# A minibinder on the surface of a ToxN/AbiQ toxin

The surface this binder covers is a loop of aromatic and small nonpolar residues, flanked by helices and edged with charges. It belongs to a ToxN/AbiQ family toxin from a type III toxin-antitoxin system of Bacillota.

Target sequence: MSFVLCFIKESYFIDHAYFVKMLDSGNTNKQSQRTHLCLKFTYNSNTFYIPLRNNLGPEIRKYGRIGHSLPSPSRPNAGLDFRYALVINSLDYIEPQTIQKIPNSQYNKLQDDISDIEKEFKTYLMGFIKAIKKNRIHREPLFRESSLINFVSELNDSHL

Starting binder, 85 residues: SELAAALAAGDDEAFVEVVRNSPELREVYRSSVRARLSPAVIRRRIIRLMRELGLIRSEEDRQIILAVLRERYPGDNGADDEDDQ

The two are predicted to dock like this:
Amino acid sequence: MSFVLCFIKESYFIDHAYFVKMLDSGNTNKQSQRTHLCLKFTYNSNTFYIPLRNNLGPEIRKYGRIGHSLPSPSRPNAGLDFRYALVINSLDYIEPQTIQKIPNSQYNKLQDDISDIEKEFKTYLMGFIKAIKKNRIHREPLFRESSLINFVSELNDSHL
Amino acid sequence: SELAAALAAGDDEAFVEVVRNSPELREVYRSSVRARLSPAVIRRRIIRLMRELGLIRSEEDRQIILAVLRERYPGDNGADDEDDQ
Repeated sequence: MSFVLCFIKESYFIDHAYFVKMLDSGNTNKQSQRTHLCLKFTYNSNTFYIPLRNNLGPEIRKYGRIGHSLPSPSRPNAGLDFRYALVINSLDYIEPQTIQKIPNSQYNKLQDDISDIEKEFKTYLMGFIKAIKKNRIHREPLFRESSLINFVSELNDSHL
Repeated sequence: SELAAALAAGDDEAFVEVVRNSPELREVYRSSVRARLSPAVIRRRIIRLMRELGLIRSEEDRQIILAVLRERYPGDNGADDEDDQ
């Protein structure tokens, strides 16, 4: 199974500097140098970009449902953090990685786990959308710190 | 104001939607980040423009919105990634 990894151009983060709950907010250079996994679901008009972090932190290890572990030799706690996913529907902001930029251990595990990652992320999205509809985002630990709050309009128009 | 009340209730969506629908506010953010202005300067510029746009109508409104800006926009971090060191 194939998947797409990309960088997101610095211009995206400059144009959306008003967004809240962003990973590395205020450091647009660091944001643009981060690898994202690109996901698109059948019958959904949105394209999702999930950041790869060097350390998923204690909450992601505690809950297990807000990310997916992808360790590397130097970063045993590295992985995808679903909370900081972005919805970007313009390809003008996207720079696909045509050469592998992540360690082989992460790449191989991503390849092995991609079906599980898609299911896990879809589950996270459905939970977030339910929390939007019930006006509970600010109360729910799984969702209240998520950058997905910037994309409520896009998420309301989607089928999952 | 309605924005201040929504923010006091923790509704971050309200802030994002107000700025998204204001080309003037978006441009202040964009140009300020490009110019590498400090978060304090950016917050002052945003507050001034929000007052001009009628989004801040009282000192109470201003304090609510400023508190959110200090915690969340810009220079507010939801999370940082650790260095590779």

All structures and binding outcomes here are computed, and none has been measured. Each design mutates the baseline, the best binder so far, which is initially the starting sequence.

## The second helix and the acidic tail

Binder Arg20 lies against target Tyr18 and hydrogen-bonds to the backbone of target Asn150, while binder Gln85 grazes target Arg75. Can a design with Arg20Val and Gln85Asp out-bind the baseline?

No, it is predicted to fall far short. No reliable bound arrangement emerges. Valine lacks arginine's reach and hydrogen-bonding groups, a plausible cause, although the tail mutation may contribute.

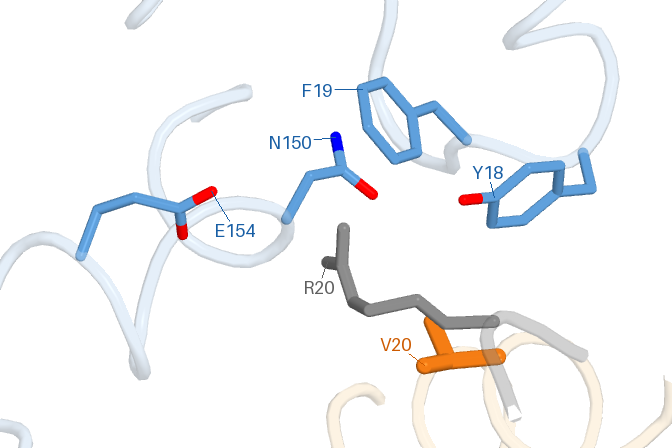
Arg20Val, with the old side chain gray, the new one orange, and target Tyr18, Phe19, Asn150 and Glu154 blue. These views use one predicted model apiece and draw its polar contacts as dashes; the text counts only contacts that most of the models share.

Binder Val16 nestles among target Tyr18, Phe19, Val20 and Asn150. What happens to binding when Val16Trp accompanies Gln85Asp, at the tail's tip near target Arg75?

Predicted binding deteriorates sharply. Trp16 retains only target Val20, Asp85 meets target Lys30, and binder Arg20 loses its hydrogen bond. Tryptophan is probably too bulky for valine's niche.

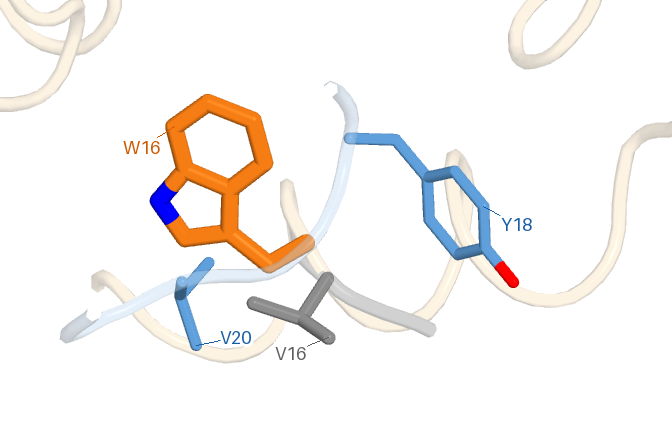
Val16Trp beside target Tyr18 and Val20, with the old binder laid onto the new pose.

Binder Val19 touches target Tyr18, and binder Asp84 bonds with target Asn54 and Arg75. Do Val19Glu and Asp84Tyr make binding tighter, looser or the same?

Looser, by prediction. The binder shifts, with Glu19 still against target Tyr18 and Tyr84 now against target Gly57 and Pro58. Losing the tail's salt bridge or placing a charge beside an aromatic ring could each be costly.

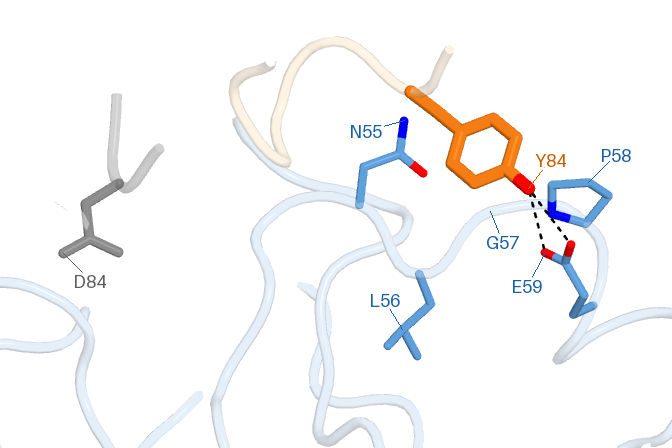
Asp84Tyr near target Gly57 and Pro58, with the old binder laid onto the new pose.

## Around target Ile14 and Val20

Binder Phe15 brushes target Tyr18 and Val20, while Arg34, on the binder's third helix, rests on target Ile14. Would you expect Phe15Tyr with Arg34Lys to destabilise the complex?

No, the modelled complex is stabilised, and this design becomes the baseline. Tyr15 settles against target Val20, and Lys34 keeps target Ile14. Binder Arg36 gains a salt bridge to target Glu10, and binder Tyr73 a hydrogen bond to the backbone of target Ala17. These gains may outweigh some packing lost by binder Val16, but neither mutation can be credited alone.

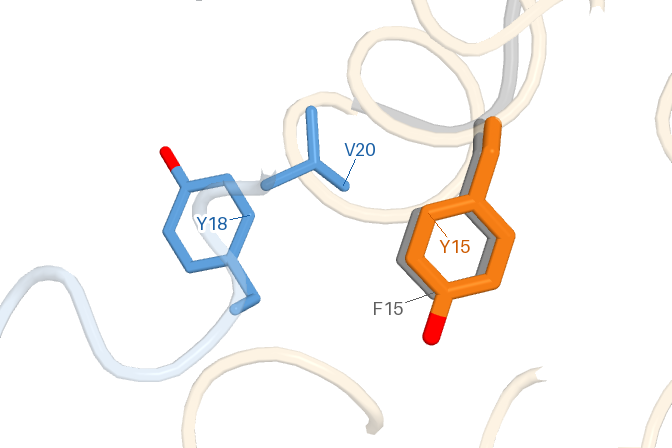
Phe15Tyr beside target Tyr18 and Val20.

Binder Arg30 lies across target Ile14 and Asp15, and Arg36, in the following binder loop, pairs with target Glu10. Does Arg30Met with Arg36Pro improve, impair or maintain binding?

The pair is expected to impair it. Met30 keeps the same neighbours, but Pro36 has no lasting partner, and the shifted binder loses contacts with target Ala17. The missing salt bridge or proline's restricted backbone may be responsible.

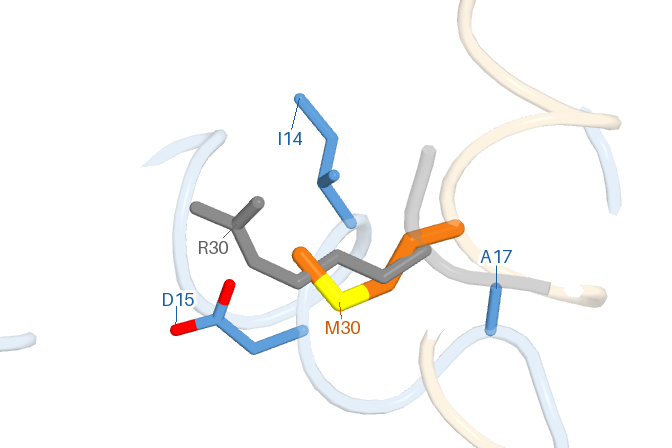
Arg30Met beside target Ile14, Asp15 and Ala17.

Binder Asp11 sits in a loop with no steady target partner. Can a design combining Asp11Leu with Arg30Asp, over target Ile14 and Asp15, out-bind the baseline?

No, it falls far short in the prediction, with no trustworthy placement on the target. Asp30 would bring a negative charge close to target Asp15, so repulsion is plausible, though Leu11 may also matter.

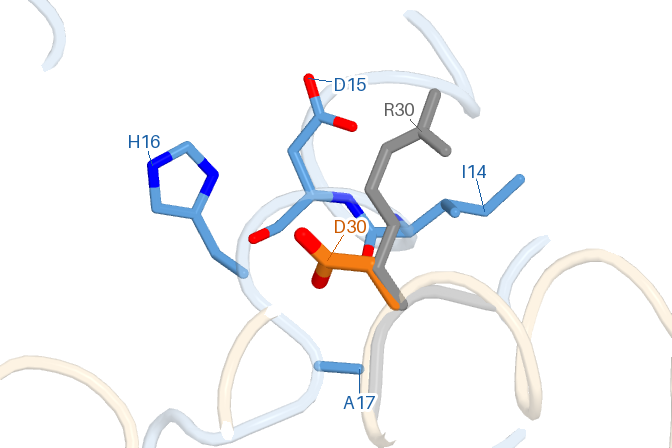
Arg30Asp near target Ile14, Asp15 and Ala17, with the variant laid onto the earlier design's pose.

Binder Tyr15 leans on target Val20, while binder Asp11 remains unengaged. What happens when the binder carries Asp11Phe and Tyr15Lys?

Computed binding deteriorates greatly, and the binder's position is uncertain. Lysine probably suits the nonpolar target Val20 poorly. Both hydrophobic replacements of Asp11 accompany large losses, so that aspartate could also help the binder's own loop.

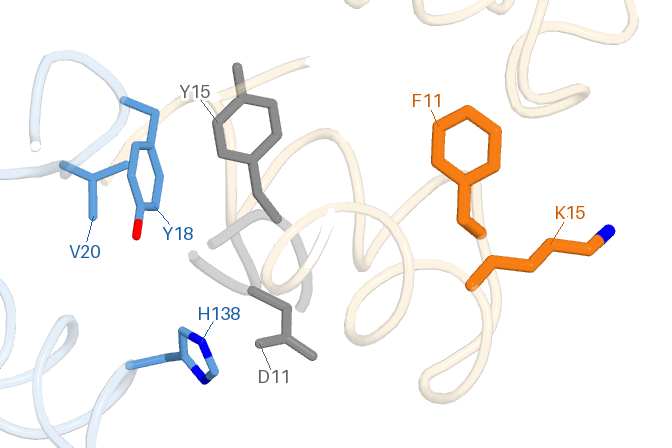
Tyr15Lys and Asp11Phe with target Tyr18, Val20 and His138, the variant laid onto the earlier design's pose.

Binder Tyr29 covers target Ala17 and Tyr18, next to binder Arg30 on target Ile14 and Asp15. What is your verdict on Tyr29Phe with Arg30Val: tighter, looser or the same?

Predicted binding is tighter, and both mutations enter the baseline. The new residues keep the same partners as the binder shifts. Binder Arg20 and Glu71 gain salt bridges to target Glu154 and Lys21 respectively, while binder Asp12 and Arg36 lose theirs. Compact packing seems sufficient at position 30, though the two mutations' effects cannot be separated.

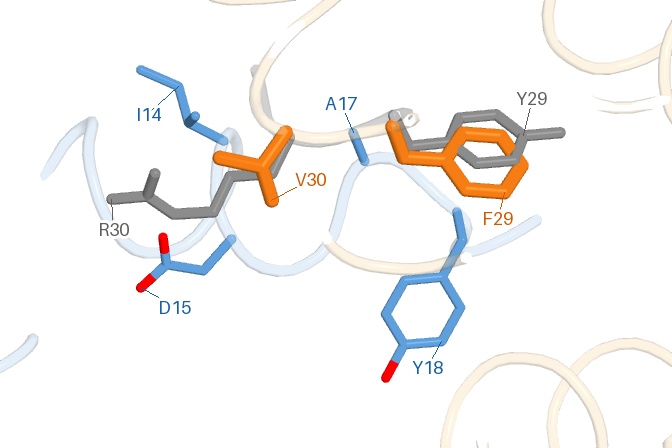
Arg30Val and Tyr29Phe against target Ile14, Asp15, Ala17 and Tyr18.

## Toward target Asn150 and His138

Binder Val16 now touches target Phe19 and Asn150, and binder Val30 touches target Ile14 and Asp15. Would you expect Val16Trp with Val30Trp to destabilise the complex?

Yes, severe destabilisation is predicted, and no dependable complex forms in the model. Crowding is the likely reason, consistent with the earlier design containing Trp16.

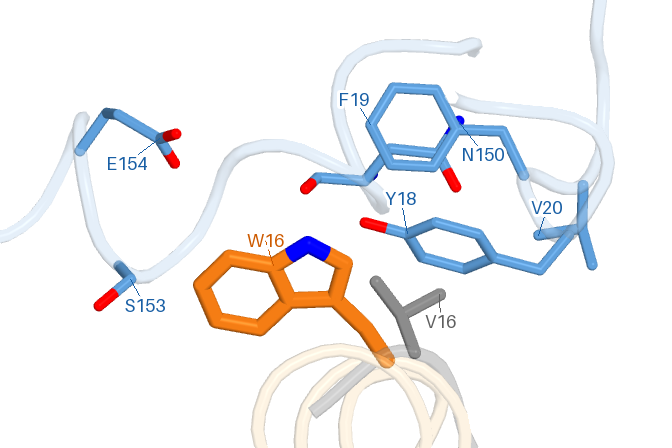
Val16Trp among target Tyr18, Phe19, Val20 and Asn150, with the variant laid onto the earlier design's pose.

Where the binder's first helix ends, Ala9 and Gly10 skim target Asn135 and His138 respectively. Do Ala9Arg and Gly10Ser improve, impair or maintain binding?

They greatly impair predicted binding. Arg9 finds no stable partner, and Ser10 still only skims target His138. Binder Arg20 loses target Tyr18 and Glu154, although binder Asp12 regains target Lys21. The local contacts do not explain so large a loss; perhaps the turn needs glycine's flexibility.

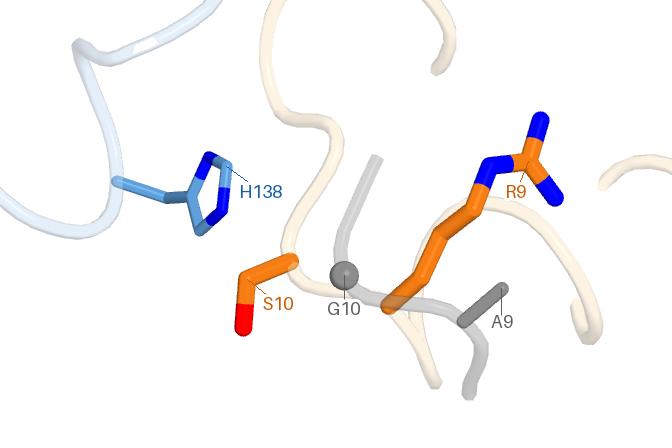
Gly10Ser and Ala9Arg near target His138, with the old binder laid onto the new pose.

Binder Val16 meets target Phe19 and Asn150, while binder Val19 meets target Tyr18. Can Val16Gly with Val19Phe out-bind the baseline?

No, its computed binding falls far short. The binder adopts a different pose, with Phe19 on target Tyr18 and Gly16 scarcely reaching target Val20. Glycine removes a packing side chain and may weaken the helix, which the larger ring apparently cannot offset.

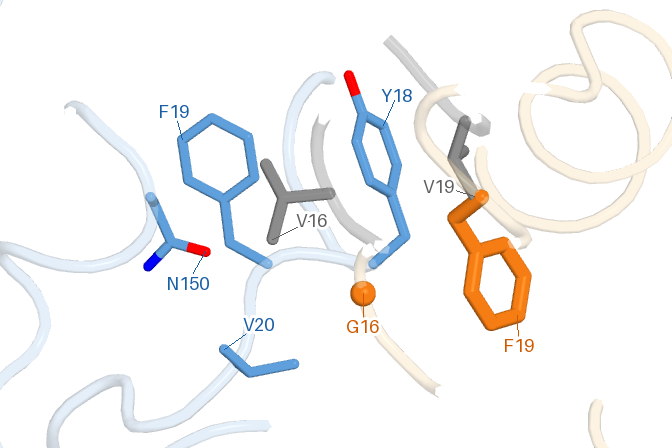
Val16Gly and Val19Phe with target Tyr18, Phe19, Val20 and Asn150.

## The target's central loop and its borders

Arg72, on the binder's fifth helix, hydrogen-bonds to the backbone of target Ala17 and touches target Ser25. Binder Phe29 covers target Ala17 and Tyr18. What happens with Phe29Tyr and Arg72Gln?

Binding is predicted to improve, making this the baseline. Tyr29 keeps the same partners. Gln72 hydrogen-bonds to the backbone of target Tyr18 and Phe19, while its own backbone bonds to target Ser25 and Gly26. Binder Val16 regains target Tyr18 and Val20, and binder Asp12 its salt bridge. Glutamine's amide, both donor and acceptor, probably suits the loop's backbone, though the restored tyrosine may contribute.

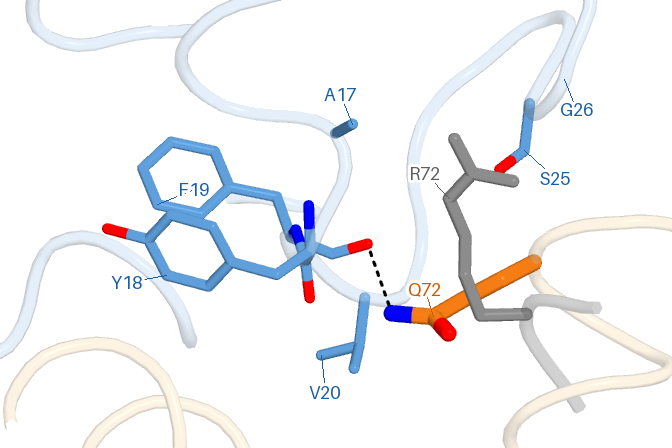
Arg72Gln beside target Ala17, Tyr18, Phe19, Ser25 and Gly26.

Binder Glu13 rests against target Ile149 and Val152, and binder Tyr29 spans target Ala17 and Tyr18. Is binding tighter, looser or the same with Glu13Phe and Tyr29Leu?

Much looser, as modelled. Phe13 keeps its neighbours, but Leu29 holds only target Tyr18, and a shift draws binder Val16 and Arg20 off that ring. An aromatic residue at position 29 may help seat the binder, though added bulk at 13 could also displace it.

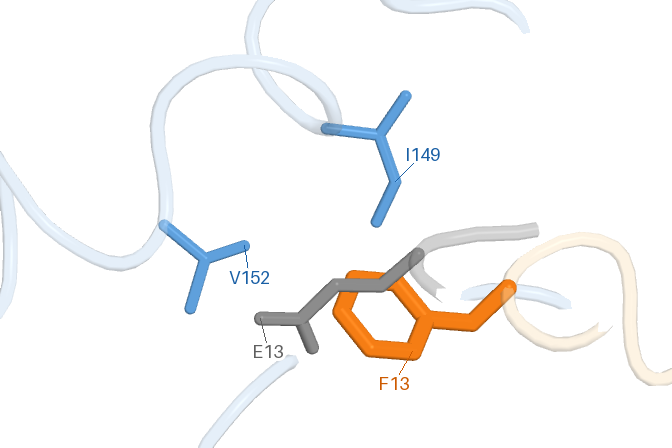
Glu13Phe against target Ile149 and Val152.

Binder Arg20 touches target Tyr18 and bonds to the backbone of target Asn150. Would you expect Arg20Trp, together with Tyr29Phe over target Ala17 and Tyr18, to destabilise the complex?

Yes, the complex is predicted to be less stable. Phe29 keeps its partners, and Trp20 contacts target Tyr18, Phe19 and Asn150 without the hydrogen bond. Binder Val16 loses target Tyr18 and Phe19. Since Phe29 also appears in an improved design, Trp20 is the likelier cause.

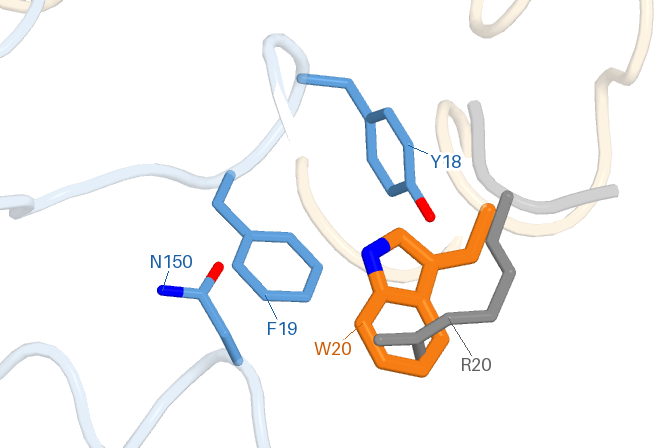
Arg20Trp beside target Tyr18, Phe19 and Asn150.

Binder Val19 and Val33 sit against target Tyr18 and Ala17 respectively. Do Val19Asn and Val33Trp improve, impair or maintain binding?

They are expected to impair it badly. Asn19 stays on target Tyr18, while Trp33 trades target Ala17 for Ile14, Gly26 and a hydrogen bond with Thr28. Binder Val16 again loses its aromatic partners. Bulk at 33 may disturb the central fit, and polar asparagine may be a poor substitute for valine.

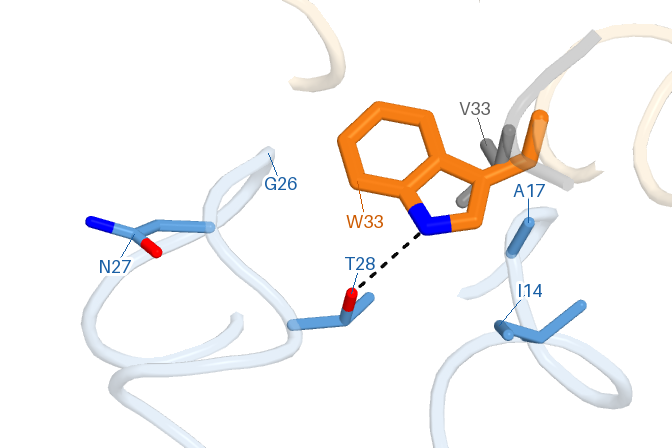
Val33Trp among target Ile14, Ala17, Gly26 and Thr28.

## The whole interface

The best design is the baseline reached through Phe29Tyr and Arg72Gln. It differs from the start by Phe15Tyr, Arg30Val, Arg34Lys and Arg72Gln, and is predicted to bind far better, with a confidently modelled interface.

Final sequence: SELAAALAAGDDEAYVEVVRNSPELREVYVSSVKARLSPAVIRRRIIRLMRELGLIRSEEDRQIILAVLREQYPGDNGADDEDDQ

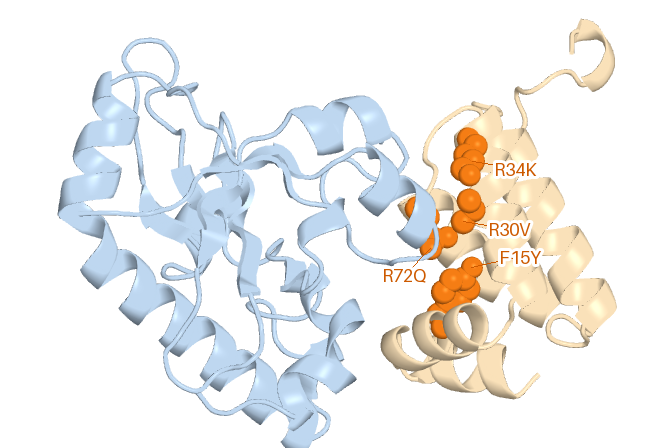
The whole final complex, with the target pale blue, the binder pale orange, and side chains that differ from the start as orange spheres.

The predictions favor a binder fitted closely around the target's loop from Ala17 to Val20 and the nearby Ile14. On the binder, that means compact nonpolar side chains at 16, 19, 30 and 33, aromatic rings at 15 and 29, and Arg20 and Gln72 for hydrogen bonds to the target's backbone. At the rim, binder Asp12 and Glu71 pair with target Lys21, and binder Arg36 with target Glu10.

Because the mutations come in pairs, individual preferences remain inferences. The predictions disfavor tryptophan in the closely packed positions, glycine at 16, lysine at 15, polar residues at 19, an acid facing target Asp15, and proline at 36. They also favor leaving binder residues 9 to 11 intact, even though these hardly touch the target.